Student: The target is a secreted protein, with this sequence: MAYWGYFVVGRSERPLAELGALTAASGMTLLQTAPGGWQVWEYPSGDGDVGSMNALARETGAPALFGYVMNSVCVAVEAAAPQSGAWTTCLARRAMAGYLAGGPGDGEQEGLGVEDYFLTPGEAAERAVAWAAEAGHTVAPGPLAQVLGVDPDPSEPLAENLFFRFLDRLGVVPL

The starting nanobody is: QVQLQESGGGLVQAGGSLRLSCAASGNIPSIDIMGWYRQAPGKEREFVAAIQGLGITKYADSVKGRFTISRDNAKNTVYLQMNSLKPEDTAVYYCASLLQGYWGQGTQVTVSS

This is the structural model for those sequences.
């Protein structure tokens, strides 16, 4: 069914759930592992918080990110890496714009746009290349920007599929 | 479910200051965008200010330089410092968690000339 919660991604010799940076996310479950010590953990608590990706990146010494999946229709992404720092972007940007429009208005009033808080696909792709380089992967910005720019049909599956496609393009959790 | 409760409203003379608080009954994801909106009688609700957990802020043009939004994630609280208040700032002020879609009941701000 629809998912409202987190996927937390990091590299560590230890289970991420045991790390100090993630103590707020009690009850995470390991979803999968990938070569090089990468882990994906799920935290299905849409009104919870998993903690700072800057803190996780600092604790592990490796890049970290989460996807906050909103009703399986879009994803807010927070990413950080020890050298290149923290940034945010989103997946399924048209759906995200609906959330930022707020109240009962028609969405044409002065308010928030997606780019007020989430990097554009091009900007996020540049940050993602640096993020991936810190993970030991040389990746191209074009395929990253493509995933970051996809707006799936509302009748189609599932913003979390875009998130895992993004992880694949980063080189850390291959499909 | 999380409930949002605004406080700090009241009657103030033009040129004065007020500080609004918005307390959440539970955790608000740090990635969420917390906003303040206001609605004067007979008008549509309008955007005032918003802040994301990494500290990025946005303000409506009508309040830039006079209002400051801030956020304390540890306390699940958002603040709106309102300086140099004008009669046109008179409204009910609402706090919102935009990604989760929660809204407070509002607090009245009345600015007399």
């Amino acid at each position: 069914m629809a998912y409202w919660g987190y996927f937390v991604v990091g590299r560590s010799e230890r289970p991420l759930a045991e790390l100090g940076a993630l103590t707020a996310a009690s009850g995470m479950t390991l979803l999968q592992t990938a070569p090089g010590g990468w882990q994906v953990w799920e935290y299905p608590s849409g009104d919870g918080d998993v903690g700072s990706m800057n803190a996780l990146a600092r604790e592990t010494g490796a890049p970290a990110l989460f996807g906050y999946v909103m009703n399986s229709v879009c994803v807010a992404v927070e990413a950080a890496a020890p050298q290149s720092g923290a940034w945010t972007t989103c997946l399924a940007r048209r759906a995200m714009a609906g959330y930022l429009a707020g109240g009962p208005g028609d969405g044409e009033q002065e308010g928030l746009g997606v780019e007020d808080y989430f990097l554009t696909p091009g900007e996020a792709a540049e940050r993602a290349v640096a993020w991936a380089a810190e993970a030991g992967h040389t990746v191209a910005p074009g395929p990253l920007a493509q995933v970051l720019g996809v707006d799936p049909d509302p009748s189609e599956p599932l913003a979390e599929n875009l998130f895992f496609r993004f992880l694949d393009r980063l080189g850390v959790v291959p499909l | 479910q999380v409930q949002l409760q605004e406080s700090g409203g009241g009657l103030v003379q033009a040129g004065g200051s007020l500080r609004l608080s918005c307390a959440a009954s539970g955790n608000i994801p740090s990635i969420d965008i917390m906003g303040w909106y206001r609605q004067a009688p007979g008008k549509e609700r309008e955007f005032v200010a918003a802040i994301q957990g990494l500290g990025i802020t946005k303000y409506a043009d009508s309040v830039k330089g006079r209002f400051t939004i801030s956020r304390d994630n540890a306390k699940n609280t958002v603040y709106l410092q309102m300086n140099s208040l004008k009669p046109e700032d008179t409204a009910v002020y609402y706090c919102a968690s935009l990604l989760q879609g929660y809204w407070g009941q509002g607090t009245q701000v009345t600015v007399s000339s």

Tutor: All the structures and binding effects we discuss are predicted rather than measured.

Student: Numbering sequentially along each chain, what does the binder mutation I51A do?

Tutor: Predicted binding is about the same. Either residue at this CDR2 position only grazes the target's Y117, so the side chain probably contributes little. The starting design stays.

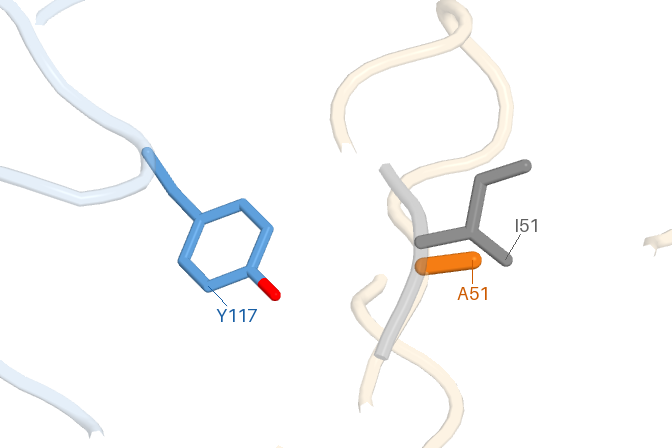
I51A beside target Y117, with the old side chain gray, the new one orange and the target blue. Here and below, any dashes link polar atoms that lie close in one sampled model; a bond that most other predictions lack is treated as absent in the text.

Student: What about S30K in CDR1 together with L99G in CDR3?

Tutor: This mutant is predicted to bind far more weakly and is dropped. Originally, S30 hydrogen-bonds to target D49 and L99 rests against target M70. The mutant cannot be placed reliably on the target, so its contacts are unknown, and neither mutation can be blamed alone.

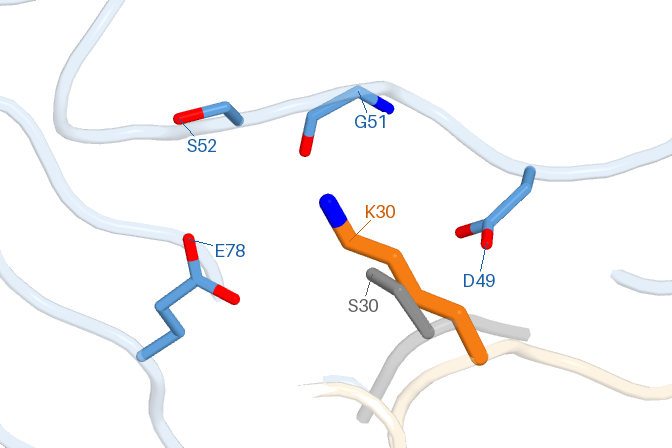
S30K with target D49, G51, S52 and E78.

Student: How does L54F in CDR2 fare?

Tutor: It leaves predicted binding essentially unchanged. Leucine lies against target T88, whereas phenylalanine meets E78, another target strand residue. The ring seems to trade one contact for another, and leucine stays.

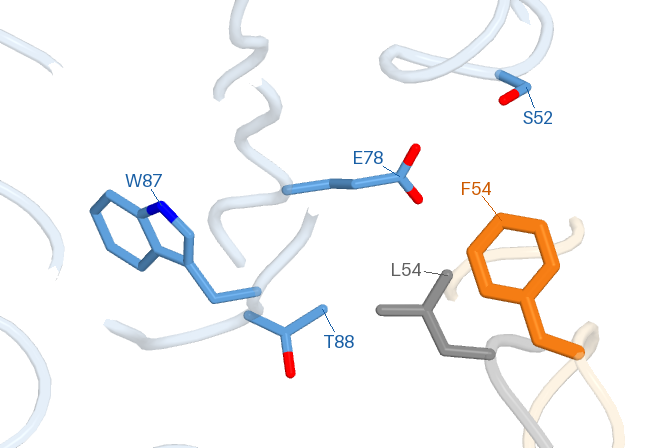
L54F with target S52, E78, W87 and T88.

Student: And I31M in CDR1?

Tutor: The prediction is weaker binding, so isoleucine remains. It sits against the target's strand residues F66, Y68 and T88. Methionine keeps both aromatic partners but exchanges T88 for A76, while binder P29 loses target Y68. A flexible chain may fit here less snugly than a branched one.

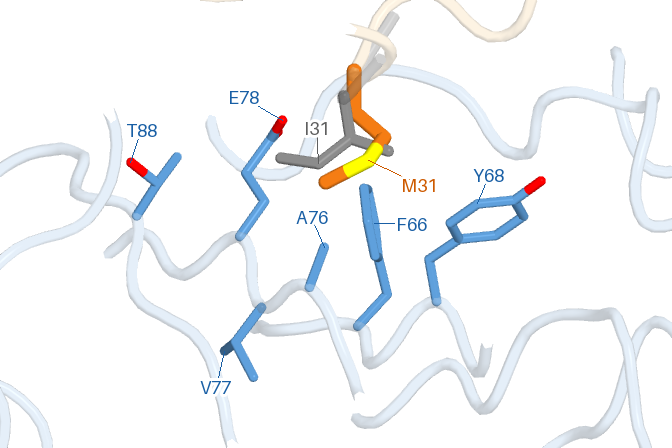
I31M with target F66, Y68, A76 and T88.

Student: What happens with L54I?

Tutor: It is predicted to bind about as tightly as the start and is not kept. Isoleucine adds target E78 and W87 to the T88 contact, but binder P29, I31 and K58 lose contacts, which may offset that gain.

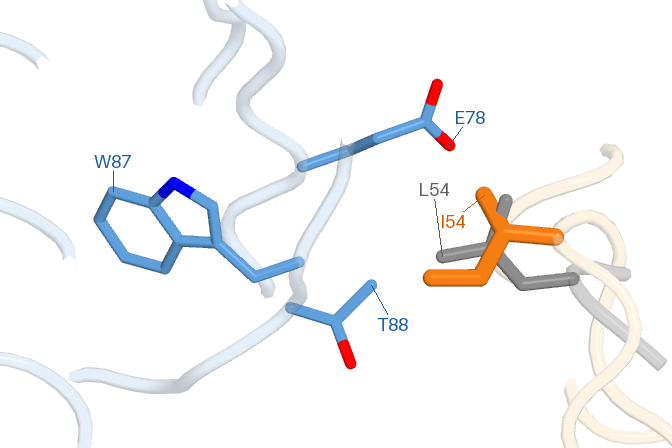
L54I with target E78, W87 and T88.

Student: Suppose I51T and K58N come together in CDR2?

Tutor: The pair is predicted to bind more tightly and becomes the best design so far. K58 has a salt bridge to target D116, packing against L112 and hydrogen bonds with G111 and Y117. N58 instead hydrogen-bonds to the D116 backbone and lies against Y117, while T51 has no stable target contact. Elsewhere, binder Y37, L54 and L98 gain target L112, A86 and L100, respectively, though A50 and I31 lose contacts. The interface may settle differently, but neither mutation can take sole credit.

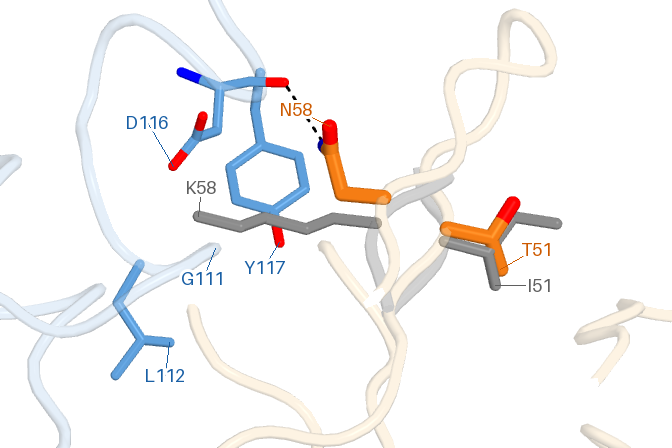
K58N and I51T with target G111, L112, D116 and Y117.

Student: On that background, what does S30N do?

Tutor: Predicted binding hardly moves, and serine stays. Serine hydrogen-bonds to target D49, whereas asparagine only brushes it. The contacts do not explain why that loss is tolerated.

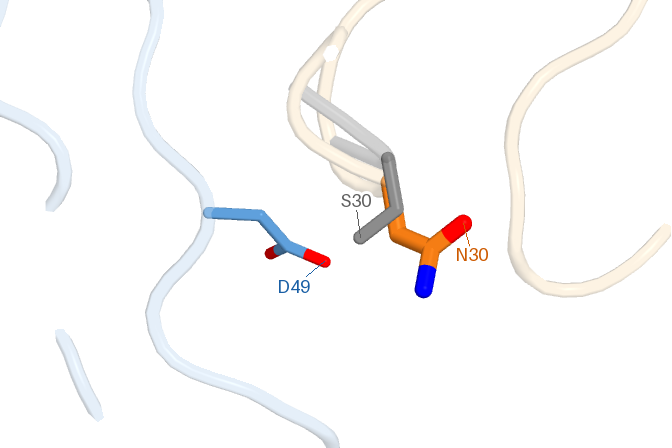
S30N with target D49.

Student: How about I31T?

Tutor: This mutant is predicted to bind more weakly and is set aside. Threonine keeps target F66 but swaps Y68 for A76, and binder Q100 loses its hydrogen bond to the backbone of target G46. A smaller, polar side chain probably suits this aromatic patch less well.

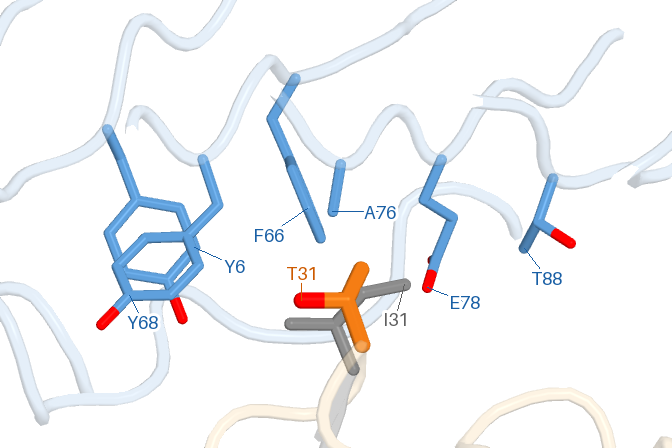
I31T with target F66, Y68 and A76.

Student: And I31L?

Tutor: Weaker binding is predicted here too, so I31 stays. Leucine touches target F66, A76 and T88 but misses Y68. Losing Y68 cannot be the whole explanation, since methionine retains it. Together, the substitutions suggest that both isoleucine's shape and its hydrophobicity matter.

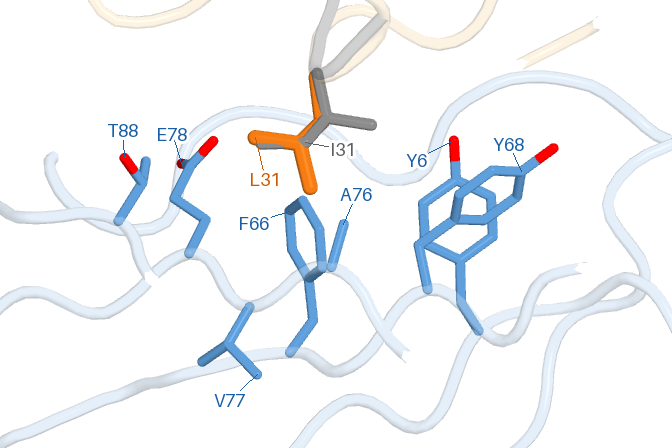
I31L with target F66, Y68, A76 and T88.

Student: What does L98I do in CDR3?

Tutor: It is predicted to bind more tightly and is carried forward. Both side chains meet L100 in a target helix, and binder Q52 gains contact with target Y117. Branching nearer the backbone might seat the loop better, though the contacts at position 98 do not show why.

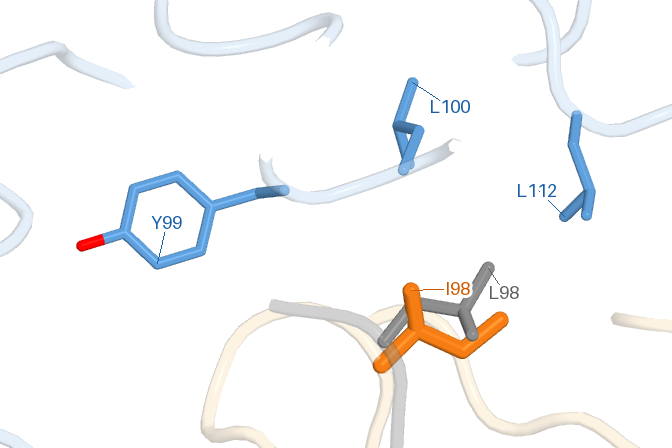
L98I with target Y99, L100 and L112.

Student: What about Q100R, also in CDR3?

Tutor: Tighter binding is predicted, making this the best design so far. Arginine preserves glutamine's hydrogen bond to the target's G46 backbone, lies against W4 and G46, and forms a salt bridge with D47. Its long, positively charged side chain appears well matched to this acidic loop. Binder V2 and Y102 also gain contact with D47.

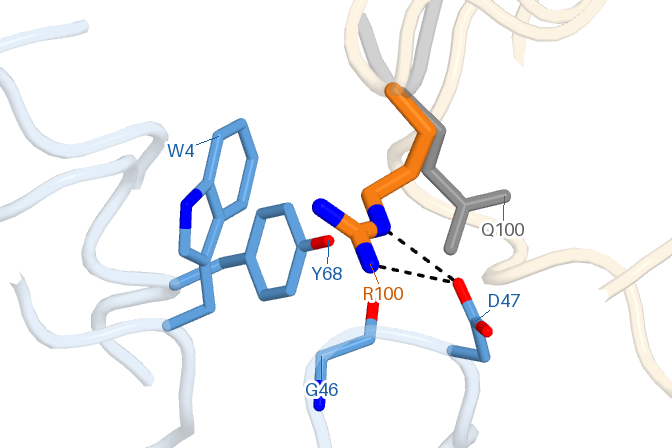
Q100R with target W4, G46, D47 and Y68.

Student: How does I33M in CDR1 compare?

Tutor: It is predicted to bind much more weakly and is dropped. Isoleucine touches target Y117, and methionine reaches L100 and F118 as well. However, binder S30 loses its hydrogen bonds to target D49, and binder P29 shifts from D47 to D49. The longer chain may displace CDR1 in making its extra contacts.

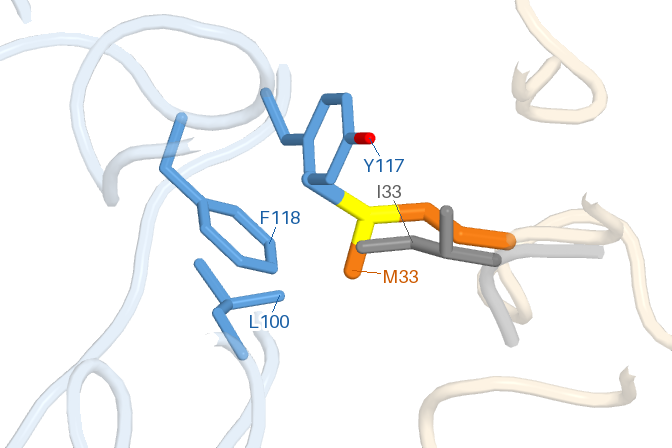
I33M with target L100, Y117 and F118.

Student: What if I56V in CDR2 is paired with R100Y?

Tutor: Together they are predicted to weaken binding, and neither is kept. Valine retains isoleucine's contact with target Y117. Tyrosine hydrogen-bonds to target Y6 and leans on Y68, giving up arginine's contacts with W4, G46 and D47. The lost salt bridge is a plausible cause, but the pairing leaves that unproven.

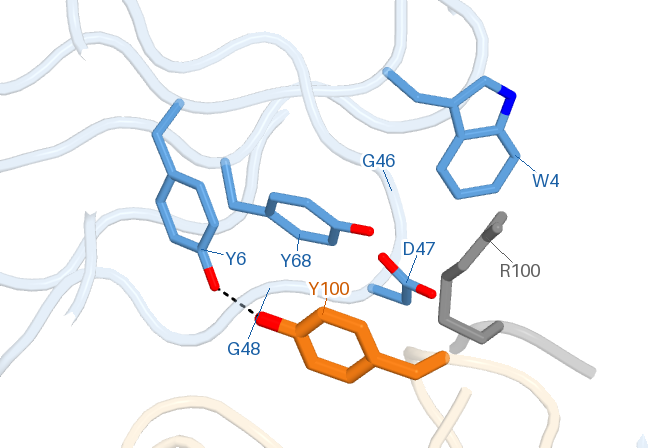
R100Y with target W4, Y6, G46, D47 and Y68.

Student: And L99Y in the binder's CDR3?

Tutor: There is no clear change in predicted binding, so leucine stays. Tyrosine keeps target M70 and adds Y68, A76 and M96, while binder S30 loses its backbone hydrogen bond to target D49. There seems to be room for a ring, without a net benefit.

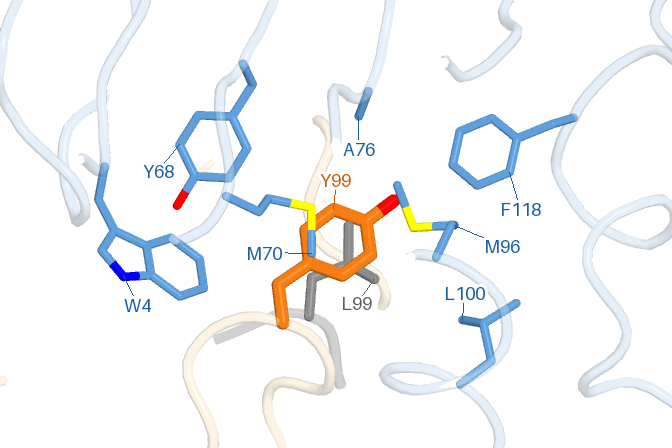
L99Y with target Y68, M70, A76 and M96.

Student: What does A50V do in CDR2?

Tutor: The mutant is predicted to bind far more weakly, and alanine stays. Both residues touch target Y117, but the binder's framework loses contacts: Y37 with target L112, and F47 with target E110 and G111. The added bulk may push that target loop away.

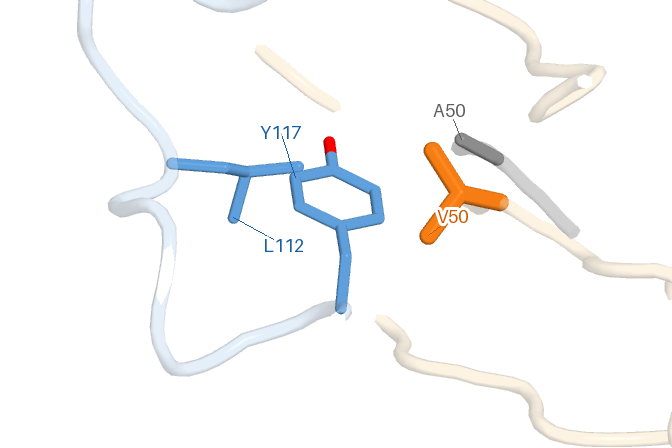
A50V with target L112 and Y117.

Student: How about I33S?

Tutor: It is predicted to bind more weakly and is not kept. Serine still touches target Y117, but binder V2, Y37 and F47 lose target D47, L112 and E110, respectively. Since methionine also does poorly, this position may need isoleucine's size and shape to support the surrounding interface.

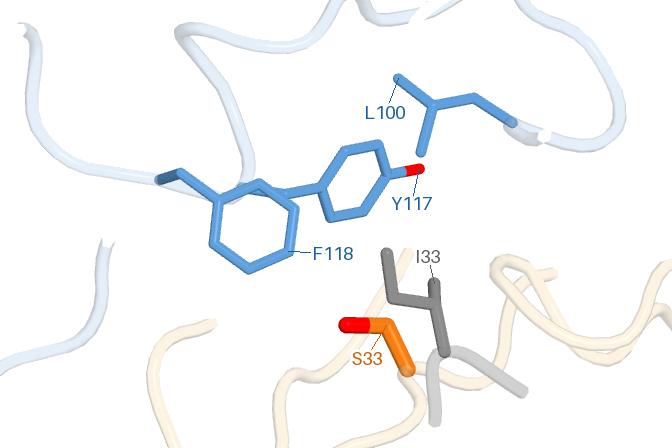
I33S with target L100, Y117 and F118.

Student: Which design is best overall?

Tutor: The one carrying I51T, K58N, L98I and Q100R. It is predicted to bind far more tightly than the start, with a confidently modelled interface. Its sequence is: QVQLQESGGGLVQAGGSLRLSCAASGNIPSIDIMGWYRQAPGKEREFVAATQGLGITNYADSVKGRFTISRDNAKNTVYLQMNSLKPEDTAVYYCASILRGYWGQGTQVTVSS

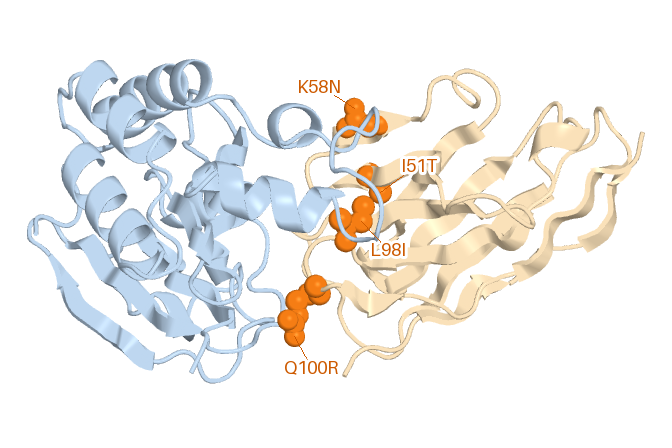
The final complex, with the target pale blue, the binder pale orange and the side chains that differ from the start as orange spheres.

Student: So what does this target want from a binder?

Tutor: The predictions favor a positive charge at binder position 100, where arginine meets target D47, with binder S30 hydrogen-bonding to nearby D49. They favor isoleucine at 31 against target F66 and Y68, at 33 against Y117, and at 98 against L100. Binder A50, Q52, I56 and N58 also gather around Y117, with N58 supported only in combination with T51. A small residue at 50 appears to let framework Y37 and F47 hold the target loop around L112.

Positions 54 and 99 tolerate the other bulky side chains tried, without gain. The predictions argue against enlarging A50, replacing I31 or I33 with longer or more polar residues, and even using leucine at 31. They also disfavor S30K with L99G, and I56V with R100Y. Extra contacts at one position are worth judging alongside what the rest of the interface loses.